Student: A methionine on one of the target's helices lies among several side chains of this nanobody. The target is an AB hydrolase-1 domain-containing protein from Penicillium, possibly just one domain of it.

Target sequence: MTQPPSLYPNEVLTTIAEYPTLYNFQPSTTNSTKPLIICIPGSIHLARIFYGHTPQNFLTHHLNGRGFNVLSISYPIESTPPTMPPTAPHFRIKDWGLQAATTAKMVIEQHALPASVILVGWSMGGRVLVPFTTSARDLGLHVELFISFAGTPGISGIRPNRYTGKGGGDGTFE

Starting nanobody: QVQLVESGGGLVQAEGSLRLSCLVSGDISGIVMLGWYRQAPGKQREFVARIYVGDIIDYADSVRGRFTISKDNSKKTLYLQMGSLQPEDTAVYYCRLLTRDDYWGQGTQVTVSS

In silico complex, binder last:
């Protein structure tokens, strides 16, 4: 029996759409009618790159300050020490889209949020757009906007695996 | 065809207990949430308890500690164990299944007498 993983604040590890799912929901500090921002990482990172252990240095903190609720969703990916099981051989981009959209629907219902979302994809995470949008539409969610950081810089406070921040190489998000 | 059939309602004395069941039938995929709601005479329907996908459970403050929601996936049945019942719990209780579609049962009457 493996020891349960140590989770970051506001993380939930569960099973959604038949796959292990690690997600983090950070509510806005103000009452917000803005779309829920949904952050999807690249193929080699947990979604922790968006919210970190110490939130002040991460995208989620800044978006919360702008009145957005933020949901960051990981798919099964090997990490050290293990938090998530490895990606299953049958896990495909459409499964990722369904997992993410189902998680978003659940969070929207749980927190009585508007059914409007903005999808943010880091690197390979941008490939989730079509399957996410398809599943989201089926679940009554409206995707207002998609923002892709494909091939573009790391996030402050996390060492990007193969990308560096634009504007200096210090890993700051731009 | 998705159908939700509640059962287990009835008349019970204050401080009594009831167990509601909701049998879910039909071809079901993409479950987001299963839950119990209730509507008392002259009031709007209100949330009671729900299980989200991933087995995350939520209760209304008015029932926390007294009611327990559970499910049996093999029997396709959602349960609500209601304890320490009070006259204020008198209502029609509805089962809800949320997928891409929002399904409601016909309801079962619970009446709590003093």

How do they meet?

Tutor: All structures and outcomes here come from prediction, not from measurement. Numbering runs sequentially along each chain, without an antibody scheme. That methionine, target Met106, touches binder Val32 in CDR1 and Tyr52, Val53 and Ile56 in CDR2. From CDR3, Arg96 forms a salt bridge with target Glu109. Each candidate makes swaps in the best binder so far, the template.

Student: Compare tyrosine 52 to phenylalanine with the start. Which binds more tightly?

Tutor: The candidate, by a large predicted margin. Tyr52 rests against target Met106 and Gln110 and hydrogen-bonds to the Gln110 backbone. Phe52 gives up that bond, keeps the packing and adds target Glu109. A purely nonpolar ring seems to fit this helix face better. This becomes the template.

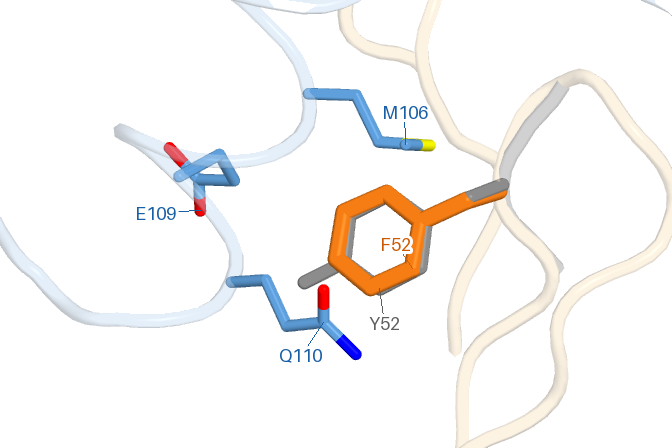
Tyrosine 52 to phenylalanine, with the old side chain gray, the new one orange, and target Met106, Glu109 and Gln110 blue. Here and below, any dashes link polar atoms that lie close in one sampled model; a bond that most other predictions lack is treated as absent in the text.

Student: How does phenylalanine 52 to serine, with arginine 100 to glycine, affect affinity?

Tutor: Predicted affinity falls sharply, and no reliable pose emerges. Serine is too small to replace the ring on target Met106, and glycine removes a CDR3 side chain that lies against target Asp138. Either loss could be responsible.

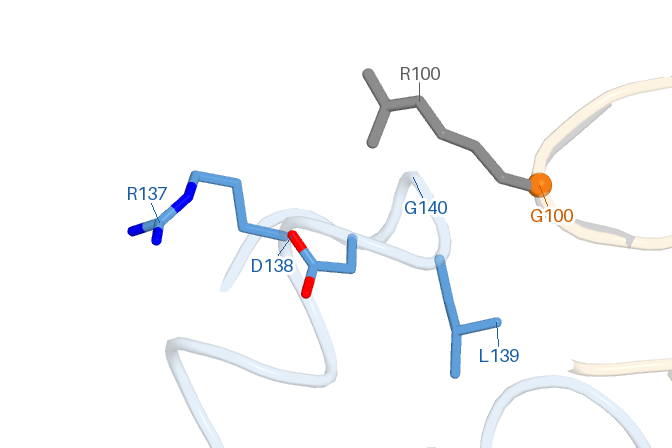
Arginine 100 to glycine, overlaid on the template's pose, near target Arg137, Asp138, Leu139 and Gly140.

Student: Do valine 32 to tryptophan and leucine 98 to valine make a weaker binder?

Tutor: Yes, much weaker in the prediction, which cannot place it convincingly. In the template, Val32 meets target Lys105 and Met106, and binder Leu98 meets target Glu109. Tryptophan may crowd the helix, but the two swaps are not separated here.

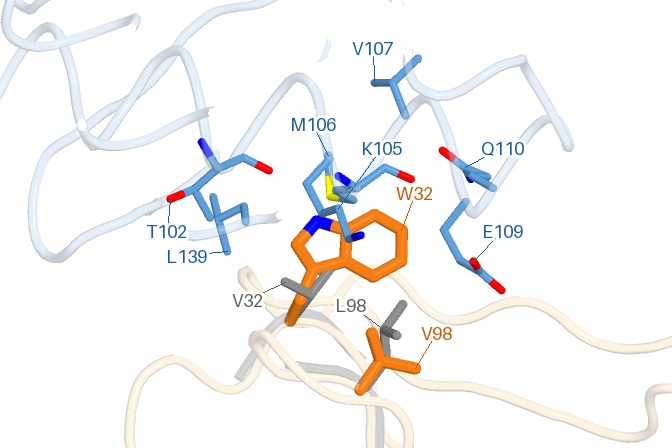
Valine 32 to tryptophan and leucine 98 to valine, overlaid on the template's pose, near target Lys105, Met106 and Glu109.

Student: Which binds better, the template or arginine 50 to asparagine with isoleucine 56 to arginine?

Tutor: The template is predicted to, by far. Its CDR2 residue Arg50 hydrogen-bonds to the target's Gln110 backbone, while Ile56 covers target Tyr23 and Met106. The candidate has no dependable pose. Asparagine may be too short for that bond, and arginine may bring an unwelcome charge to a hydrophobic patch.

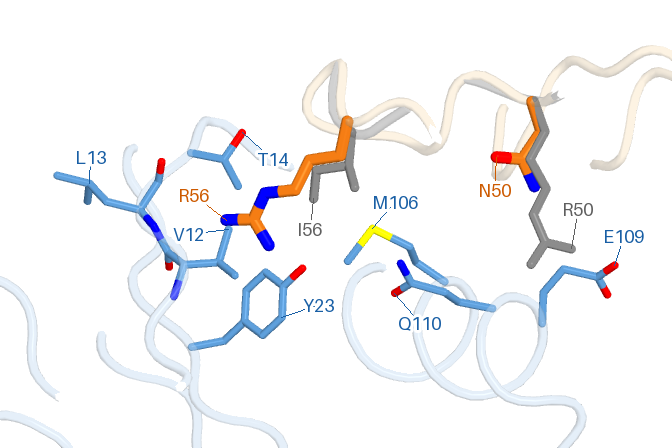
Arginine 50 to asparagine and isoleucine 56 to arginine, overlaid on the template's pose, near target Tyr23, Met106 and Gln110.

Student: What is the effect of phenylalanine 52 to tyrosine plus leucine 98 to valine?

Tutor: Computed affinity decreases. Both positions keep their partners, and binder Val53 gains target Thr102, but Arg50 loses its bond to target Gln110. The result agrees with the earlier preference for phenylalanine, though this pair alone cannot assign blame.

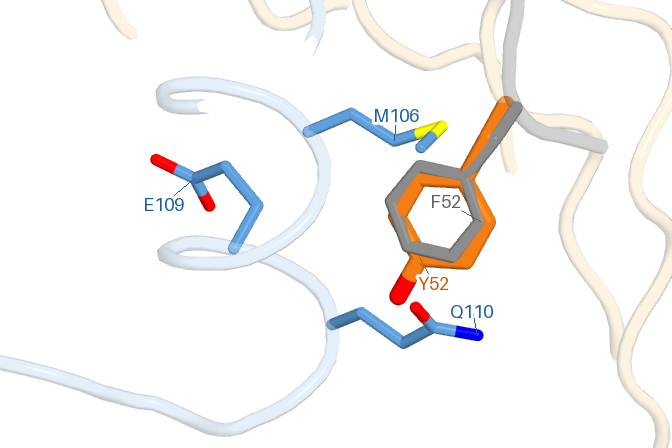
Phenylalanine 52 to tyrosine beside target Met106, Glu109 and Gln110.

Student: Does glycine 30 to isoleucine weaken binding?

Tutor: No, it is predicted to strengthen it. Gly30 in CDR1 has no stable contact, whereas Ile30 reaches the target's own Leu98. Pairing two aliphatic side chains plausibly buries more nonpolar surface. This candidate is the new template.

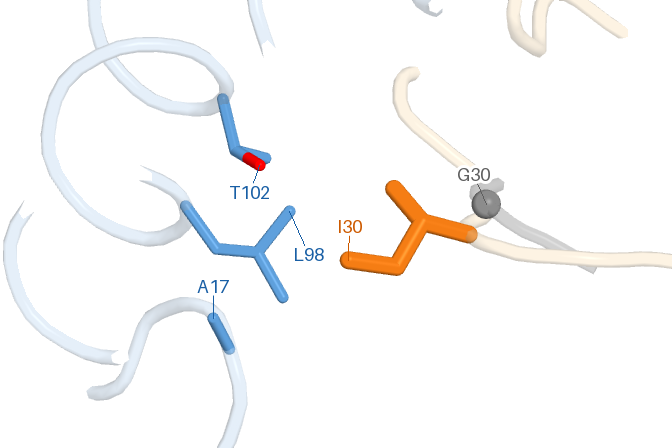
Glycine 30 to isoleucine beside target Ala17, Leu98 and Thr102.

Student: Set methionine 33 to histidine against that template. Which holds more tightly?

Tutor: The template, by a wide computed margin. Met33 in CDR1 only grazes target Glu109. His33 presses against it and hydrogen-bonds to it, and binder Arg50 gains a bond to its backbone. However, the Arg96 salt bridge disappears, binder Leu98 leaves target Lys105, and Arg100 leaves target Leu139. Histidine may displace a more valuable partner for the glutamate.

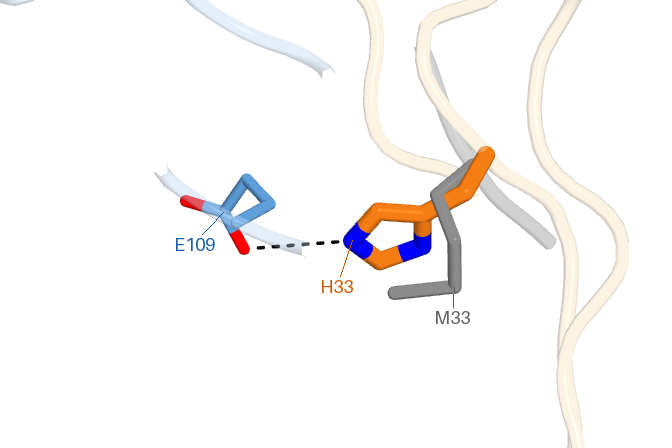
Methionine 33 to histidine beside target Glu109.

Student: What does glycine 54 to proline do to affinity?

Tutor: Modelled affinity drops steeply. Gly54 in CDR2 hydrogen-bonds through its backbone to Thr14 on a target strand. Proline loses that bond and touches target Thr15. Binder Ile56 trades target Tyr23 for Thr14, and Val53 loses target Ile16 and Met106. Proline's rigid ring and missing amide hydrogen probably disturb the loop's fit.

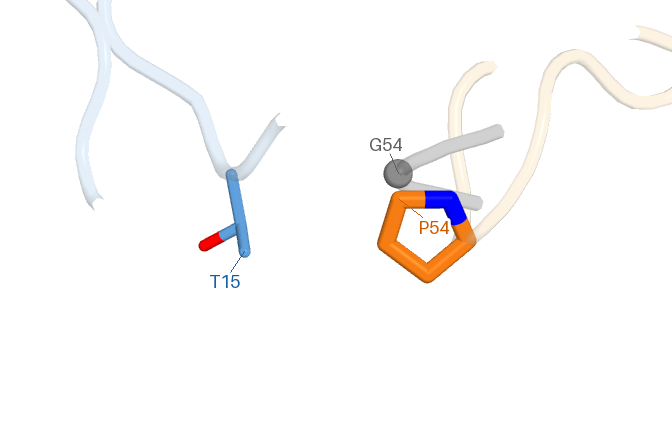
Glycine 54 to proline beside target Thr15, with the old binder overlaid on the new pose.

Student: Is the binder weaker with serine 29 to tyrosine and threonine 99 to serine?

Tutor: No, it is expected to be stronger. Ser29 in CDR1 has no lasting contact, but Tyr29 lies against target Asp138 and Leu139. In CDR3, Thr99 brushes target Lys105, and Ser99 brushes both Lys105 and Leu139. The backbone of binder Arg100 also gains a hydrogen bond to Lys105. The ring's reach may help, as may a resettled CDR3, so neither swap gets sole credit. Both enter the template.

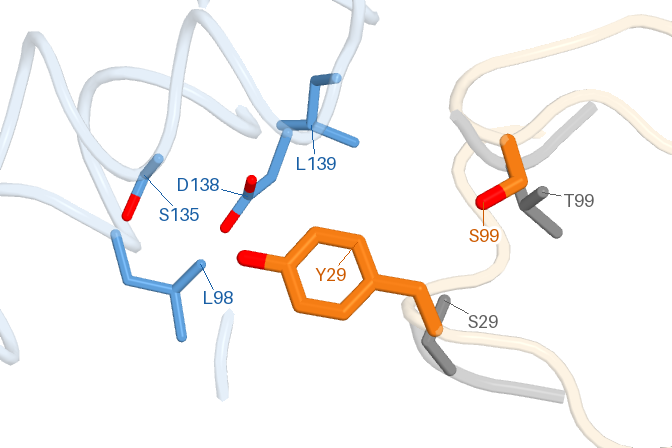
Serine 29 to tyrosine and threonine 99 to serine near target Leu98, Ser135, Asp138 and Leu139.

Student: Between arginine 96 to glycine and the template, which is tighter?

Tutor: The prediction favors the template. Gly96 makes no steady contact, so the salt bridge to target Glu109 is gone. This single swap suggests that the charge pair contributes.

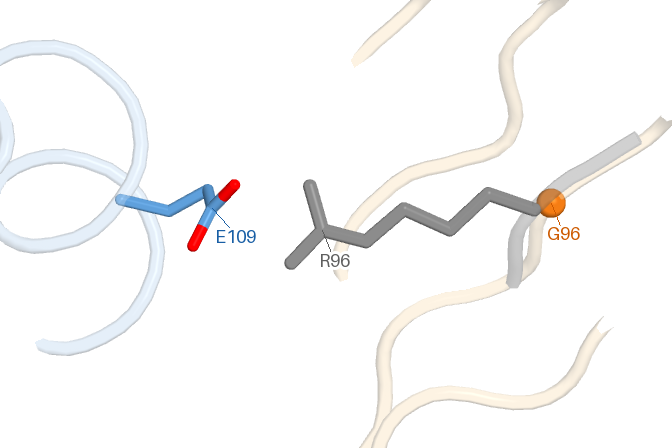
Arginine 96 to glycine beside target Glu109.

Student: How does affinity respond to isoleucine 30 to asparagine with valine 32 to phenylalanine?

Tutor: It is predicted to decrease greatly. Polar Asn30 lets go of target Leu98. Phe32 keeps target Lys105 and Met106 and adds Leu139, but the pose shifts, costing binder Tyr29 its packing and Arg50 its hydrogen bond. Both candidates with an aromatic residue at 32 fare badly, hinting at limited room, although each carries a second swap.

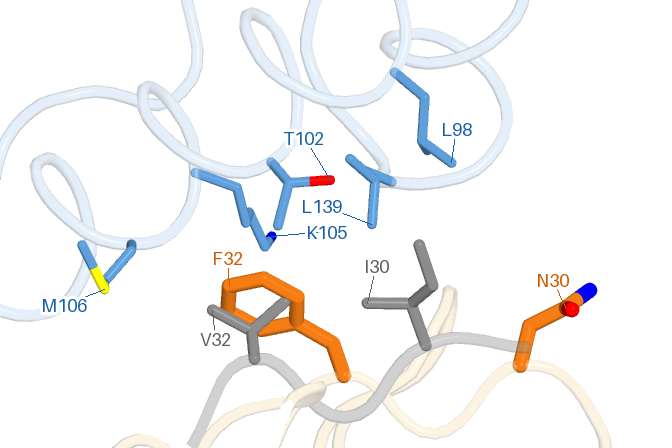
Isoleucine 30 to asparagine and valine 32 to phenylalanine near target Leu98, Lys105, Met106 and Leu139.

Student: Does arginine 50 to phenylalanine loosen binding?

Tutor: Yes, predicted binding is far weaker. The ring cannot donate arginine's hydrogen bond to the target's Gln110 backbone and finds no stable partner. Binder Ile30 picks up target Ala17, but Arg100 loses its bond to target Lys105 and its contact with Leu139. Arg50 may help seat the whole binder.

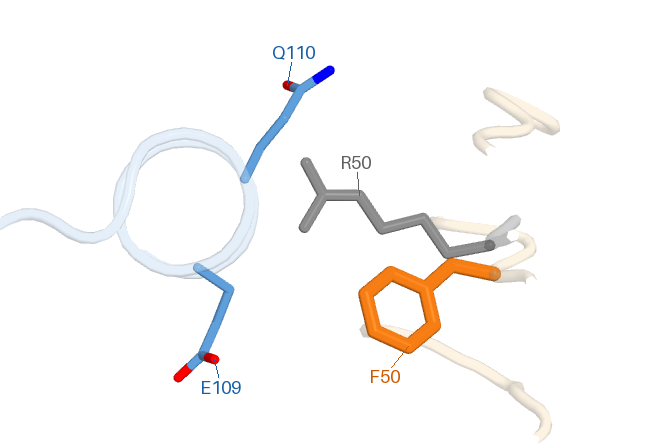
Arginine 50 to phenylalanine beside target Glu109 and Gln110.

Student: Compare phenylalanine 52 to arginine plus glycine 54 to glutamine with the template. Which binds better?

Tutor: The template is far ahead in the prediction, and the candidate's placement is uncertain. A flexible, charged chain replaces the ring on target Met106, while glutamine may not allow the backbone shape glycine takes beside target Thr14. Their shares of the damage are unknown.

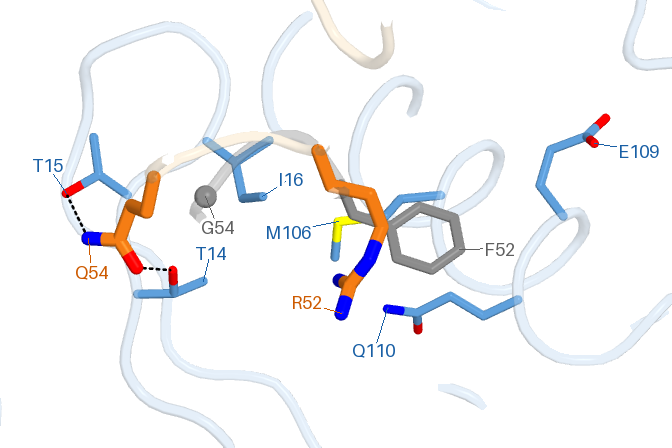
Phenylalanine 52 to arginine and glycine 54 to glutamine near target Thr14, Thr15, Met106 and Gln110.

Student: What about the effect of valine 53 to methionine and arginine 100 to tryptophan?

Tutor: Expected affinity falls a long way, with no trustworthy pose. Val53 fits among target Ile16, Thr102 and Met106, where methionine may be too long. Arg100 hydrogen-bonds to target Lys105 and the Arg137 backbone and runs along Asp138, Leu139 and Gly140, a path tryptophan may be unable to follow. Either could explain it.

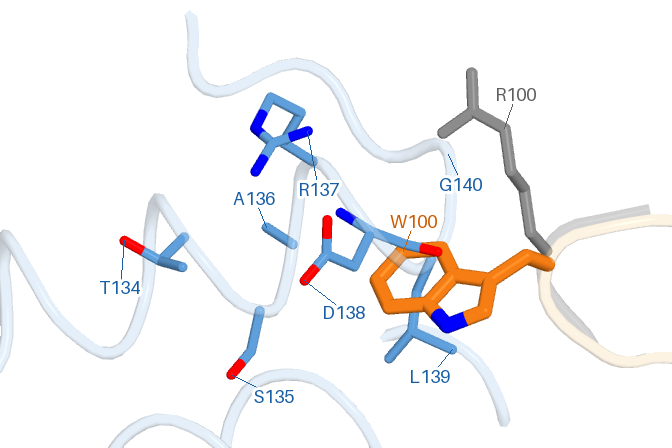
Arginine 100 to tryptophan, overlaid on the template's pose, beside target Thr134 through Gly140.

Student: Does leucine 98 to valine alone make the binder weaker?

Tutor: No, predicted binding is about the same, and the template keeps leucine. Val98 retains target Glu109 and loses Lys105, a contact that appears dispensable. This points toward Trp32 and Tyr52 as the trouble in the earlier pairs containing this swap, though those use an older template.

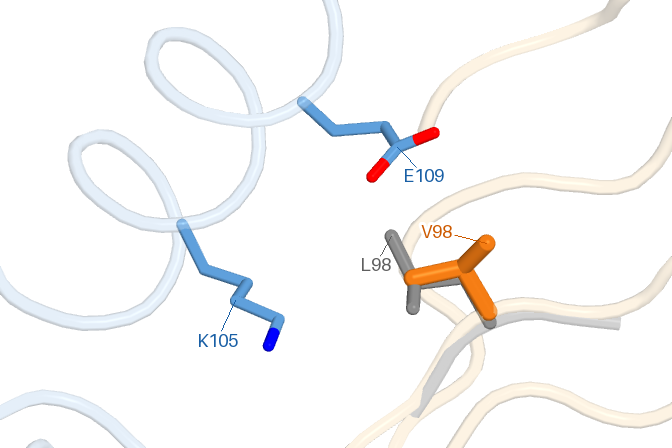
Binder leucine 98 to valine beside target Lys105 and Glu109.

Student: Which design comes out best overall?

Tutor: The one combining tyrosine 52 to phenylalanine, glycine 30 to isoleucine, serine 29 to tyrosine and threonine 99 to serine. It is predicted to bind far better than the start, with a confidently modelled interface.

Final sequence: QVQLVESGGGLVQAEGSLRLSCLVSGDIYIIVMLGWYRQAPGKQREFVARIFVGDIIDYADSVRGRFTISKDNSKKTLYLQMGSLQPEDTAVYYCRLLSRDDYWGQGTQVTVSS

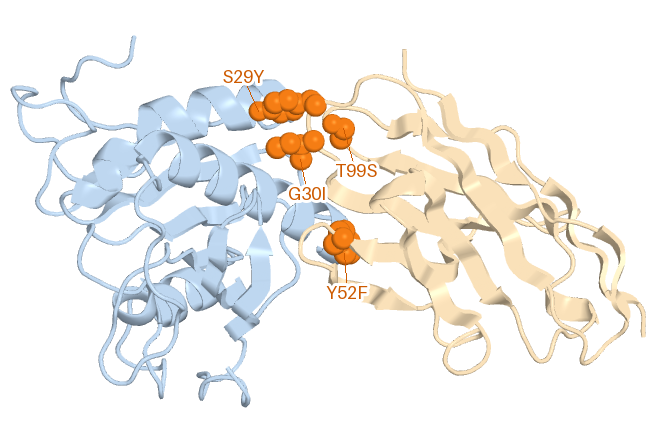
The final complex, with the target pale blue, the binder pale orange and the side chains that differ from the start as orange spheres.

Student: So what does this target want from a binder?

Tutor: The predictions favor a nonpolar cluster around target Met106, with phenylalanine at binder position 52 and aliphatic residues at 32, 53 and 56. They favor keeping three polar links: Arg50 to the target's Gln110 backbone, Arg96 to its Glu109, and the Gly54 backbone to its Thr14. Isoleucine at 30 extends the interface to target Leu98. Tyr29, tested only alongside Ser99, joins Arg100 against target Asp138 and Leu139. Binder position 98 accepts leucine or valine.

They disfavor tyrosine at 52, proline at 54, histidine at 33, phenylalanine at 50 and glycine at 96. Paired swaps add less certain warnings against bulky rings at 32, polar or charged residues in the hydrophobic contacts, and replacing Arg100. Here, added contacts tend to pay only when the established ones survive.